User: A tryptophan sits on a strand of Immunity protein 8, from Xanthomonadaceae. How does this nanobody meet it?

Target: MRYLIDLDVTTNLAAGRDIEQLLPERYEMDQLVIRYVSIERNKPNSWRVCLCEVLDNGTPGFIDIYEFEPVDPDLPFGDEWMFDSIESALKFAENALEARHDRYVNRGLIQDEFKDRYHPEW

Starting nanobody: EVQLVESGGGLVQPGGSLRLSCAASGFDLDDYFNSWVRQAPGKGLEWIGTIDDDGSIAYNPSLKSLVTISRDNSKNTLYLQMNSLRAEDTATYYCAAGRGFPFGANLSELEYWGQGTTVTVSS

A model of the two together, with the target as the first chain:
């Protein structure tokens, strides 16, 4: 199973394990913009949500979306928000960033989802 | 008439603390997302944090350790507690209300703004 169930999402965040989600895409000037969110614990009672938007620089031999060119060069690490609880971080990701509770994966797995969703012929 | 009025600004010594208030009239703060934003002299607007209608708070990570946002719905008032102030915290501080969280420098979701209160950190 690629996606974490709700209990695993909460357990991973409480344990300080990073989770990520590939979000719905957008287009800018005819170019595909890949969007993803990551959630990580900063301190025992503090969680960071990051929204990253990158240009699709992929090829069959290069699917490392963490190395793709950021859409805003002034935000090379994306937009970031800090929260005092897991619940508020998850609520924000859902309500503000279009995240879905059943689409989280462990860090490092969204690159395969990027390939499968946007470049299945590779 | 919808109005937001900031108060509590002034001159404070480095290392000091200050609590800013924002009193709302003409609407209930807890029907909106409420934000603090600041503008240092010669700089752009910098988002500090936002409390949503349920009381959940999102902070700018670079400022999180320096500030605490709270809201007292019975007084229809938003607060910004600032600690360990330094010269770079000299700015005009605004409260604002809107329907969503700001994204970086994009503050277009903020519909109502106060006039601002000025904080000067100097010895």
């Amino acid at each position: 199973m690629r996606y974490l169930i709700d209990l695993d999402v909460t357990t991973n965040l409480a344990a300080g394990r990073d989770i990520e989600q590939l979000l719905p895409e957008r287009y800018e000037m005819d170019q595909l913009v890949i969007r993803y969110v990551s959630i990580e614990r900063n301190k025992p009672n503090s969680w960071r949500v990051c929204l990253c938007e990158v240009l699709d620089n992929g090829t069959p031999g290069f699917i490392d979306i963490y190395e793709f060119e950021p859409v805003d060069p002034d935000l090379p690490f994306g937009d970031e928000w800090m929260f005092d609880s897991i619940e508020s971080a998850l609520k924000f990701a859902e309500n503000a960033l279009e995240a879905r509770h059943d689409r989280y994966v462990n860090r490092g797995l969204i690159q395969d989802e990027f390939k499968d969703r946007y470049h299945p012929e590779w | 008439e919808v109005q937001l009025v900031e108060s509590g600004g002034g001159l404070v010594q480095p290392g000091g603390s200050l609590r800013l208030s924002c009193a709302a009239s003409g609407f209930d703060l807890d029907d909106y997302f409420n934000s603090w934003v600041r503008q240092a002299p010669g700089k752009g607007l910098e988002w500090i944090g936002t409390i949503d209608d349920d009381g959940s708070i999102a902070y700018n990570p670079s400022l999180k350790s320096l500030v605490t946002i709270s809201r007292d719905n019975s007084k229809n008032t938003l607060y910004l507690q600032m600690n360990s102030l330094r010269a770079e915290d000299t700015a005009t501080y605004y409260c604002a209300a809107g329907r969503g969280f700001p994204f970086g420098a994009n503050l277009s979701e903020l519909e109502y703004w106060g006039q601002g209160t000025t904080v000067t950190v100097s010895s």

Model: All structures and outcomes here are computed predictions, with no binding measured. With each chain numbered sequentially, binder Trp47, Ala58, Pro61 and Phe103 surround target Trp81. Binder CDR2 pairs with target Met82 and reaches Lys91 on a target helix.

User: What do the binder mutations p.Ile57Tyr and p.Phe101Trp do?

Model: Ile57 in CDR2 grazes target Met82 and Phe83; Phe101 in CDR3 rests against target Phe92. The mutant is predicted to bind far more weakly, with no reliable placement. Either larger ring may crowd the interface.

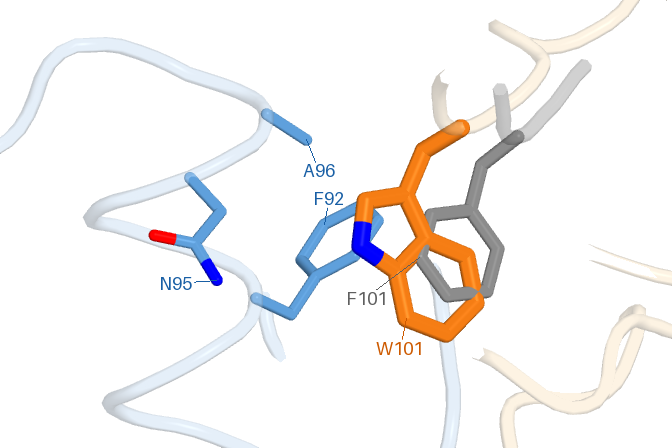
Binder p.Phe101Trp, old side chain gray and new orange, with target Phe92, Asn95 and Ala96 in blue. Dashes in these pictures mark polar contacts in a single prediction; the text follows the consensus of the predictions, so the two can differ.

User: And p.Asp54Trp, p.Ser56Tyr and p.Phe101Ile?

Model: In CDR2, Asp54 forms a salt bridge with target Lys91, and Ser56 brushes target Ser88 and Lys91; Phe101 meets target Phe92. Predicted affinity falls sharply and docking becomes uncertain, possibly in part from lost charge pairing.

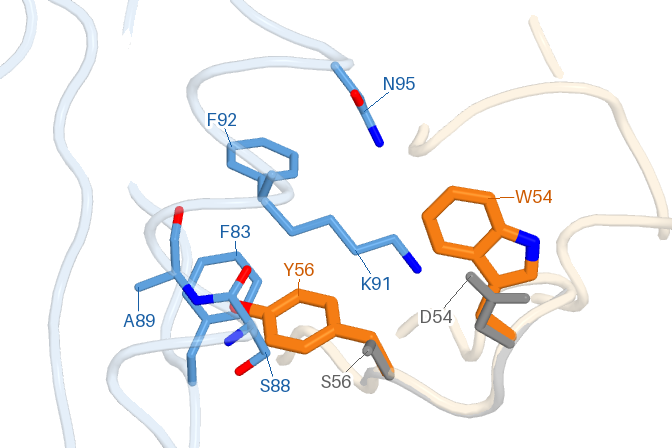
Binder p.Asp54Trp and p.Ser56Tyr, overlaid on the earlier pose, with target Ser88 and Lys91.

User: What about p.Tyr59Leu, p.Pro102Gln and p.Phe103Arg?

Model: Tyr59 in CDR2 hydrogen-bonds backbone to backbone with target Met82. In CDR3, Pro102's backbone bonds to target Trp81, and Phe103 contacts target Leu51, Trp81 and Leu97. The set is predicted to destabilize the complex greatly, leaving no dependable pose. Arginine plausibly suits that hydrophobic patch poorly, though its effect is not isolated.

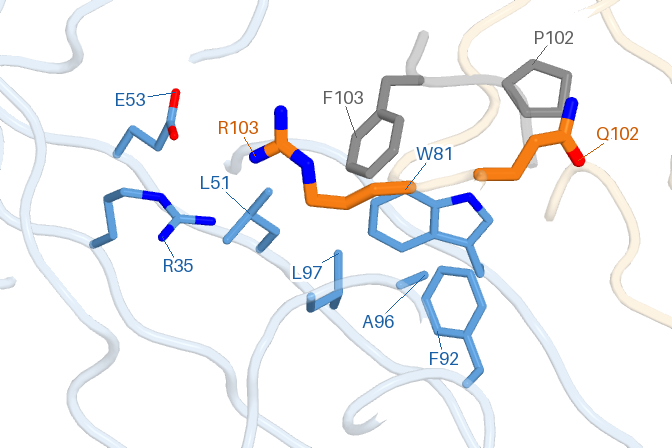
Binder p.Phe103Arg and p.Pro102Gln, overlaid on the earlier pose, with target Leu51, Trp81 and Leu97.

User: And p.Asp54Tyr alone?

Model: Asp54 pairs with target Lys91. Replacing it is predicted to impair binding severely, and no convincing arrangement emerges. The negative charge probably matters here.

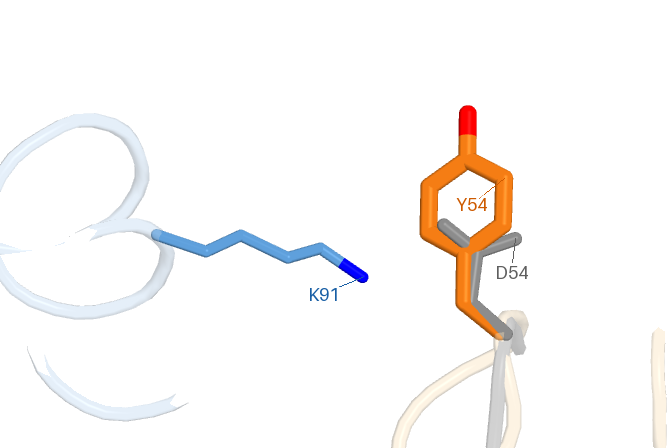
Binder p.Asp54Tyr, overlaid on the earlier pose, with target Lys91.

User: What does p.Gly104Lys do?

Model: Gly104 in CDR3 bonds through its backbone to target Asp79. Predicted affinity rises, making this the running best. Lysine keeps that bond, lies against target Leu75 and forms a salt bridge with target Glu80, apparently complementing this acidic stretch.

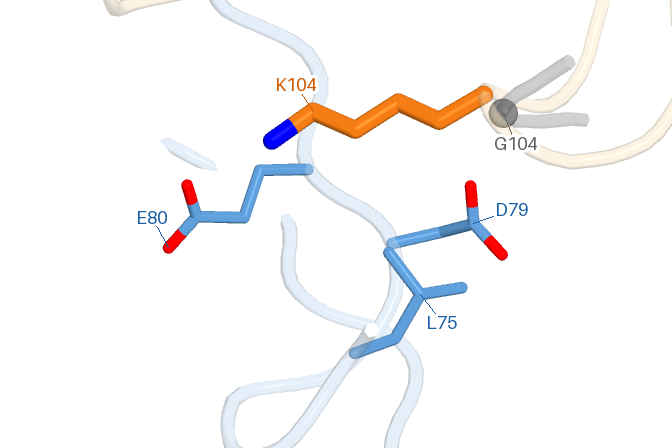
Binder p.Gly104Lys with target Leu75, Asp79 and Glu80.

User: How about p.Asn34Ile, p.Lys104Gly and p.Ala105Arg?

Model: Asn34 in CDR1 has no steady contact, Lys104 has those just described, and Ala105 skims target Asp72, Leu75 and Asp79. The mutant is predicted to bind much more weakly and cannot be placed reliably. The starting design docks with glycine, so the other mutations probably contribute.

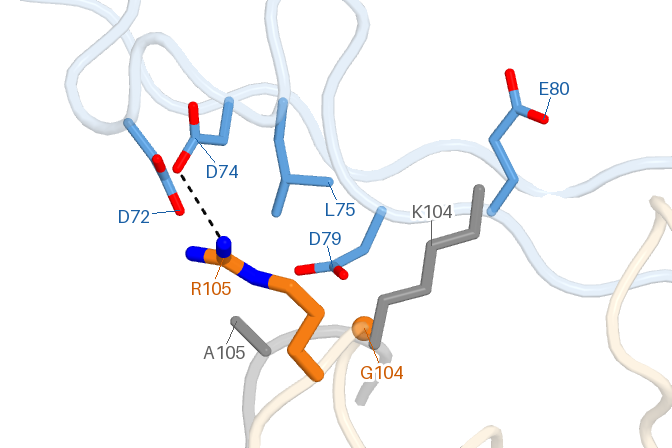
Binder p.Ala105Arg and p.Lys104Gly with target Asp72, Leu75, Asp79 and Glu80.

User: And p.Ser56Asp?

Model: Ser56 lightly touches target Ser88 and Lys91. The mutation is predicted to improve binding and is kept. Aspartate settles against Ser88 and bridges to Lys91, likely reinforcing binder Asp52 and Asp54 around that positive charge.

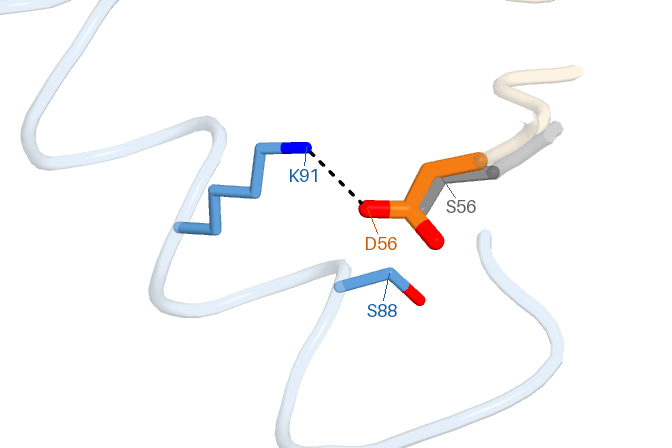
Binder p.Ser56Asp with target Ser88 and Lys91.

User: What of p.Tyr59Glu, p.Phe101Asn and p.Lys104His?

Model: Tyr59 bonds to target Met82, Phe101 meets target Phe92, and Lys104 engages target Leu75, Asp79 and Glu80. Predicted affinity falls steeply, with no trustworthy pose. Losing aromatic packing and positive charge could both matter.

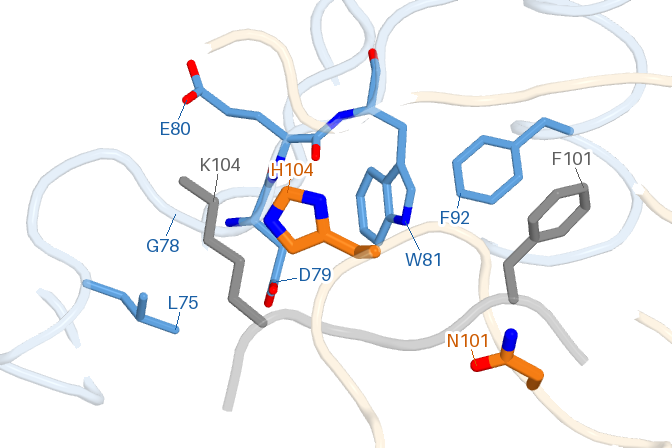
Binder p.Lys104His and p.Phe101Asn, overlaid on the earlier pose, with target Glu80 and Phe92.

User: And p.Ile57Val, p.Gly98Ala and p.Glu111Asp?

Model: Ile57 grazes target Met82 and Phe83; Gly98 and Glu111 in CDR3 lack steady contacts. Together the mutations are predicted to stabilize the complex, and all carry forward. Their own contacts are unchanged, but binder Asp56, Phe101 and Phe103 gain packing against target Lys91, Trp81 and Ala96, respectively. Binder Pro102 and Lys104 lose their backbone bonds, and Phe103 leaves target Asp79. The loops may resettle, though no single mutation can be credited.

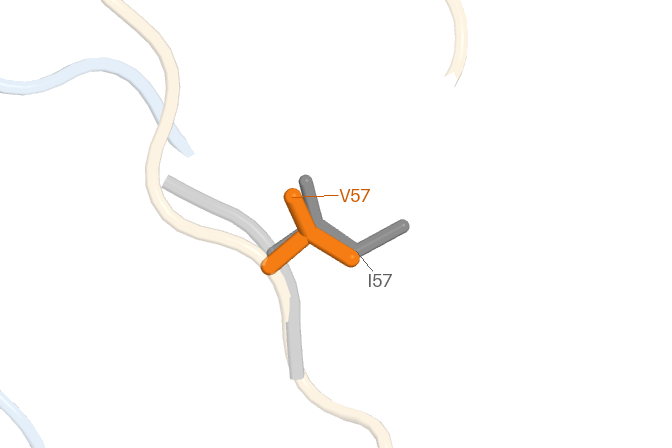
Binder p.Ile57Val, with no target residue close enough to draw.

User: What does p.Ser108Gly do?

Model: Ser108 in CDR3 makes no lasting contact. Predicted affinity is essentially unchanged, and the running best keeps serine. Glycine makes none either.

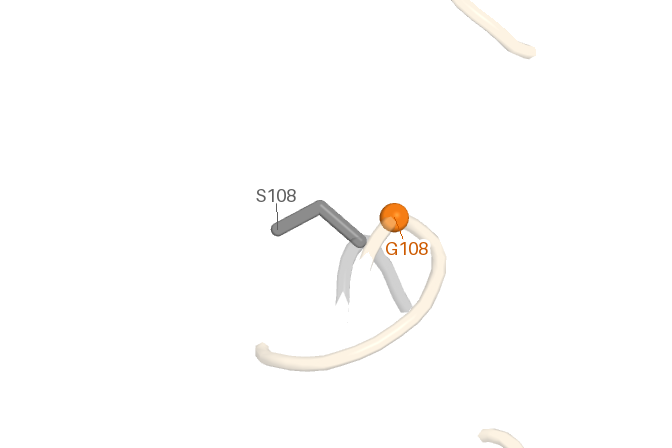
Binder p.Ser108Gly, with no target residue in drawing range.

User: How about p.Asp52Asn, p.Asp54Ser and p.Phe101Tyr?

Model: Both aspartates bridge to target Lys91, while Phe101 contacts target Trp81 and Phe92. The combination is predicted to impair binding greatly. Both bridges vanish, as does packing of binder Asp56 on target Lys91 and binder Phe103 on target Ala96. Tyrosine meets target Phe92 and Ala96. Lost charge is a likely cause, though the tyrosine may contribute.

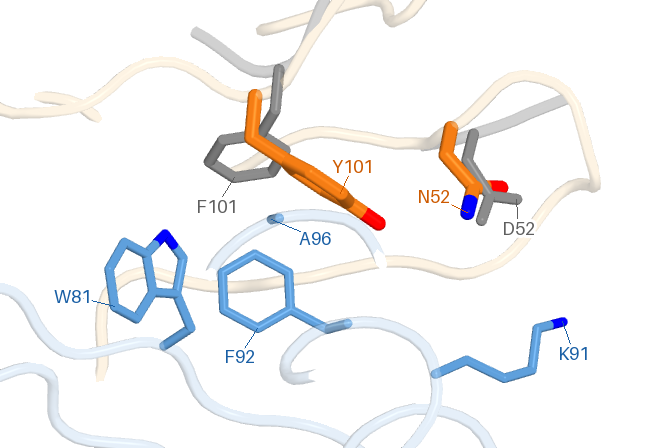
Binder p.Phe101Tyr and p.Asp52Asn with target Trp81, Lys91, Phe92 and Ala96.

User: And p.Asp56Tyr?

Model: Asp56 touches target Ser88 and pairs with target Lys91. This mutant is predicted to bind far more weakly. Tyrosine touches both and hydrogen-bonds to target Glu87, which apparently cannot replace the salt bridge.

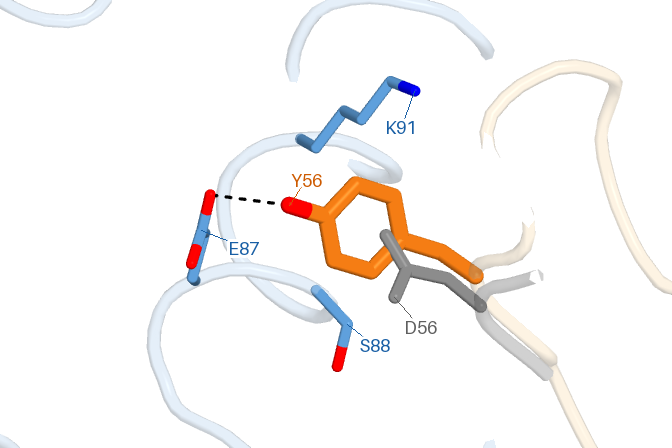
Binder p.Asp56Tyr with target Glu87, Ser88 and Lys91.

User: What about p.Asp30Ser and p.Asp53Gln?

Model: Neither Asp30 in CDR1 nor Asp53 in CDR2 steadily touches the target. The mutant is predicted to bind more tightly and becomes the running best. The new residues also lack contacts, leaving the gain unexplained; less negative charge near an acidic target might help.

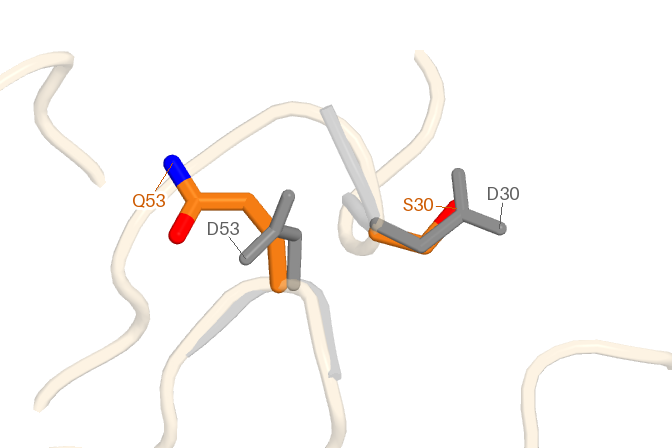
Binder p.Asp30Ser and p.Asp53Gln, with no target residue near enough to show.

User: And p.Tyr59Arg with p.Phe103Val?

Model: Tyr59 bonds to target Met82; Phe103 nestles among target Trp81, Ala96 and Leu97. The pair is predicted to destabilize the complex severely. Arginine keeps the backbone bond, lies against Met82 and bridges to target Asp84, while binder Lys64 loses both partners. Valine reaches only Trp81. Arginine may merely displace lysine while valine underfills the patch.

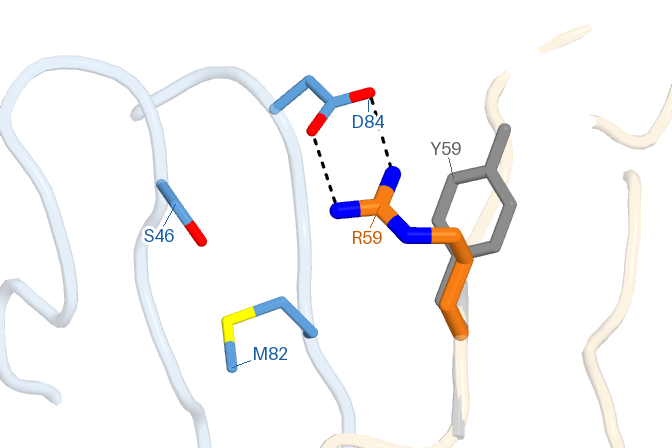
Binder p.Tyr59Arg with target Ser46, Met82 and Asp84.

User: What does p.Ala58Tyr do?

Model: Ala58 in CDR2 sits against target Phe83. Predicted affinity falls a long way, and placement becomes unreliable. There is probably no room for a ring.

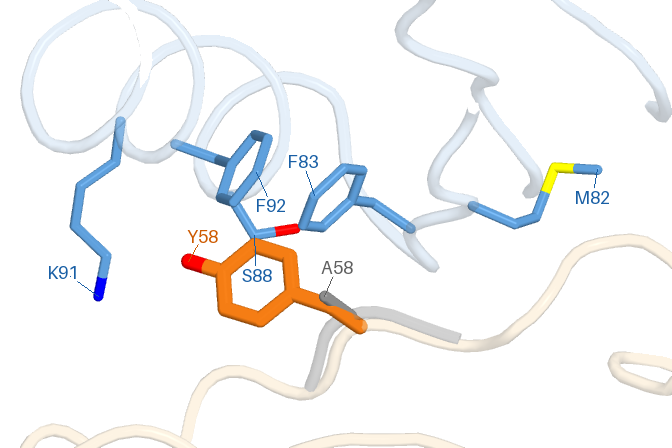
Binder p.Ala58Tyr, overlaid on the earlier pose, with target Met82, Phe83 and Phe92.

User: And p.Asp28Thr?

Model: Asp28 in CDR1 has no stable target partner. Predicted binding stays about level, so aspartate remains. Threonine finds no partner either, and removing an acid evidently does not always help.

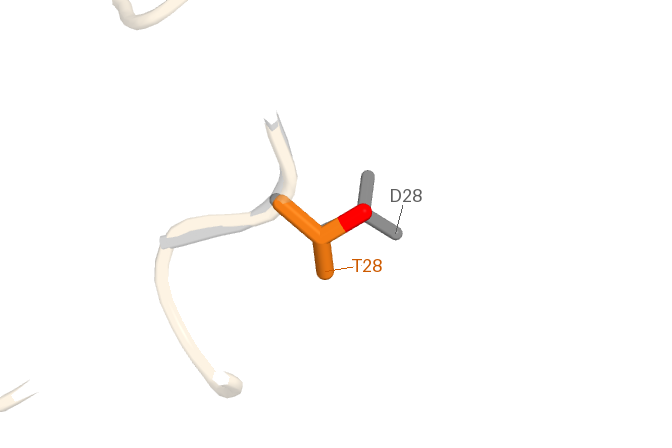
Binder p.Asp28Thr, with no target residue close enough to draw.

User: How about p.Val57Ile and p.Lys104Pro?

Model: Val57 grazes target Met82 and Phe83, and Lys104 now only skims target Leu75 and Asp79. The mutant is predicted to bind much more weakly. Isoleucine grazes the same pair, and proline rests on Asp79. Contacts explain little; proline may distort CDR3 or remove useful charge, but its effect is not isolated.

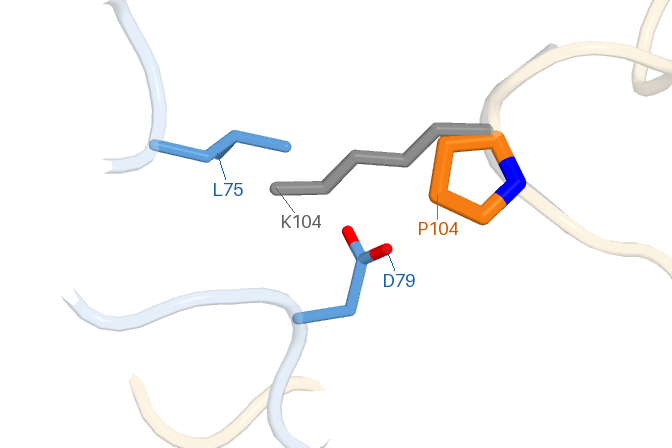
Binder p.Lys104Pro with target Leu75 and Asp79.

User: Which design comes out best?

Model: The one carrying p.Asp30Ser, p.Asp53Gln, p.Ser56Asp, p.Ile57Val, p.Gly98Ala, p.Gly104Lys and p.Glu111Asp. It is predicted to bind far more tightly than the start, with a confidently modelled interface.

Final nanobody: EVQLVESGGGLVQPGGSLRLSCAASGFDLSDYFNSWVRQAPGKGLEWIGTIDQDGDVAYNPSLKSLVTISRDNSKNTLYLQMNSLRAEDTATYYCAAARGFPFKANLSELDYWGQGTTVTVSS

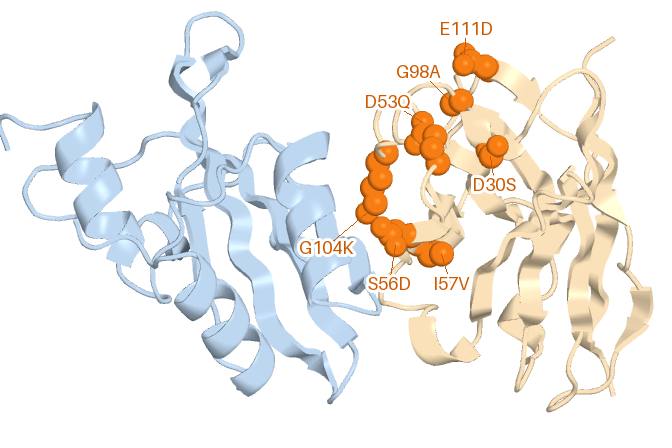
The final complex, target pale blue and binder pale orange, with side chains that differ from the start as orange spheres.

User: What does this target want from a binder?

Model: The predictions favor aspartates at binder positions 52, 54 and 56 around target Lys91, and phenylalanines at 101 and 103 against target Trp81, Phe92, Ala96 and Leu97. They keep a small residue at binder 58, beside Tyr59's backbone bond to target Met82. From the framework, Trp47 and Pro61 flank target Trp81, and Lys64 pairs with target Asp84. Lysine is favored at binder 104, although its salt bridge does not persist. The predictions argue against rings at binder 54, 56 or 58 and, on evidence from combined mutations only, against replacing either phenylalanine or putting proline at 104.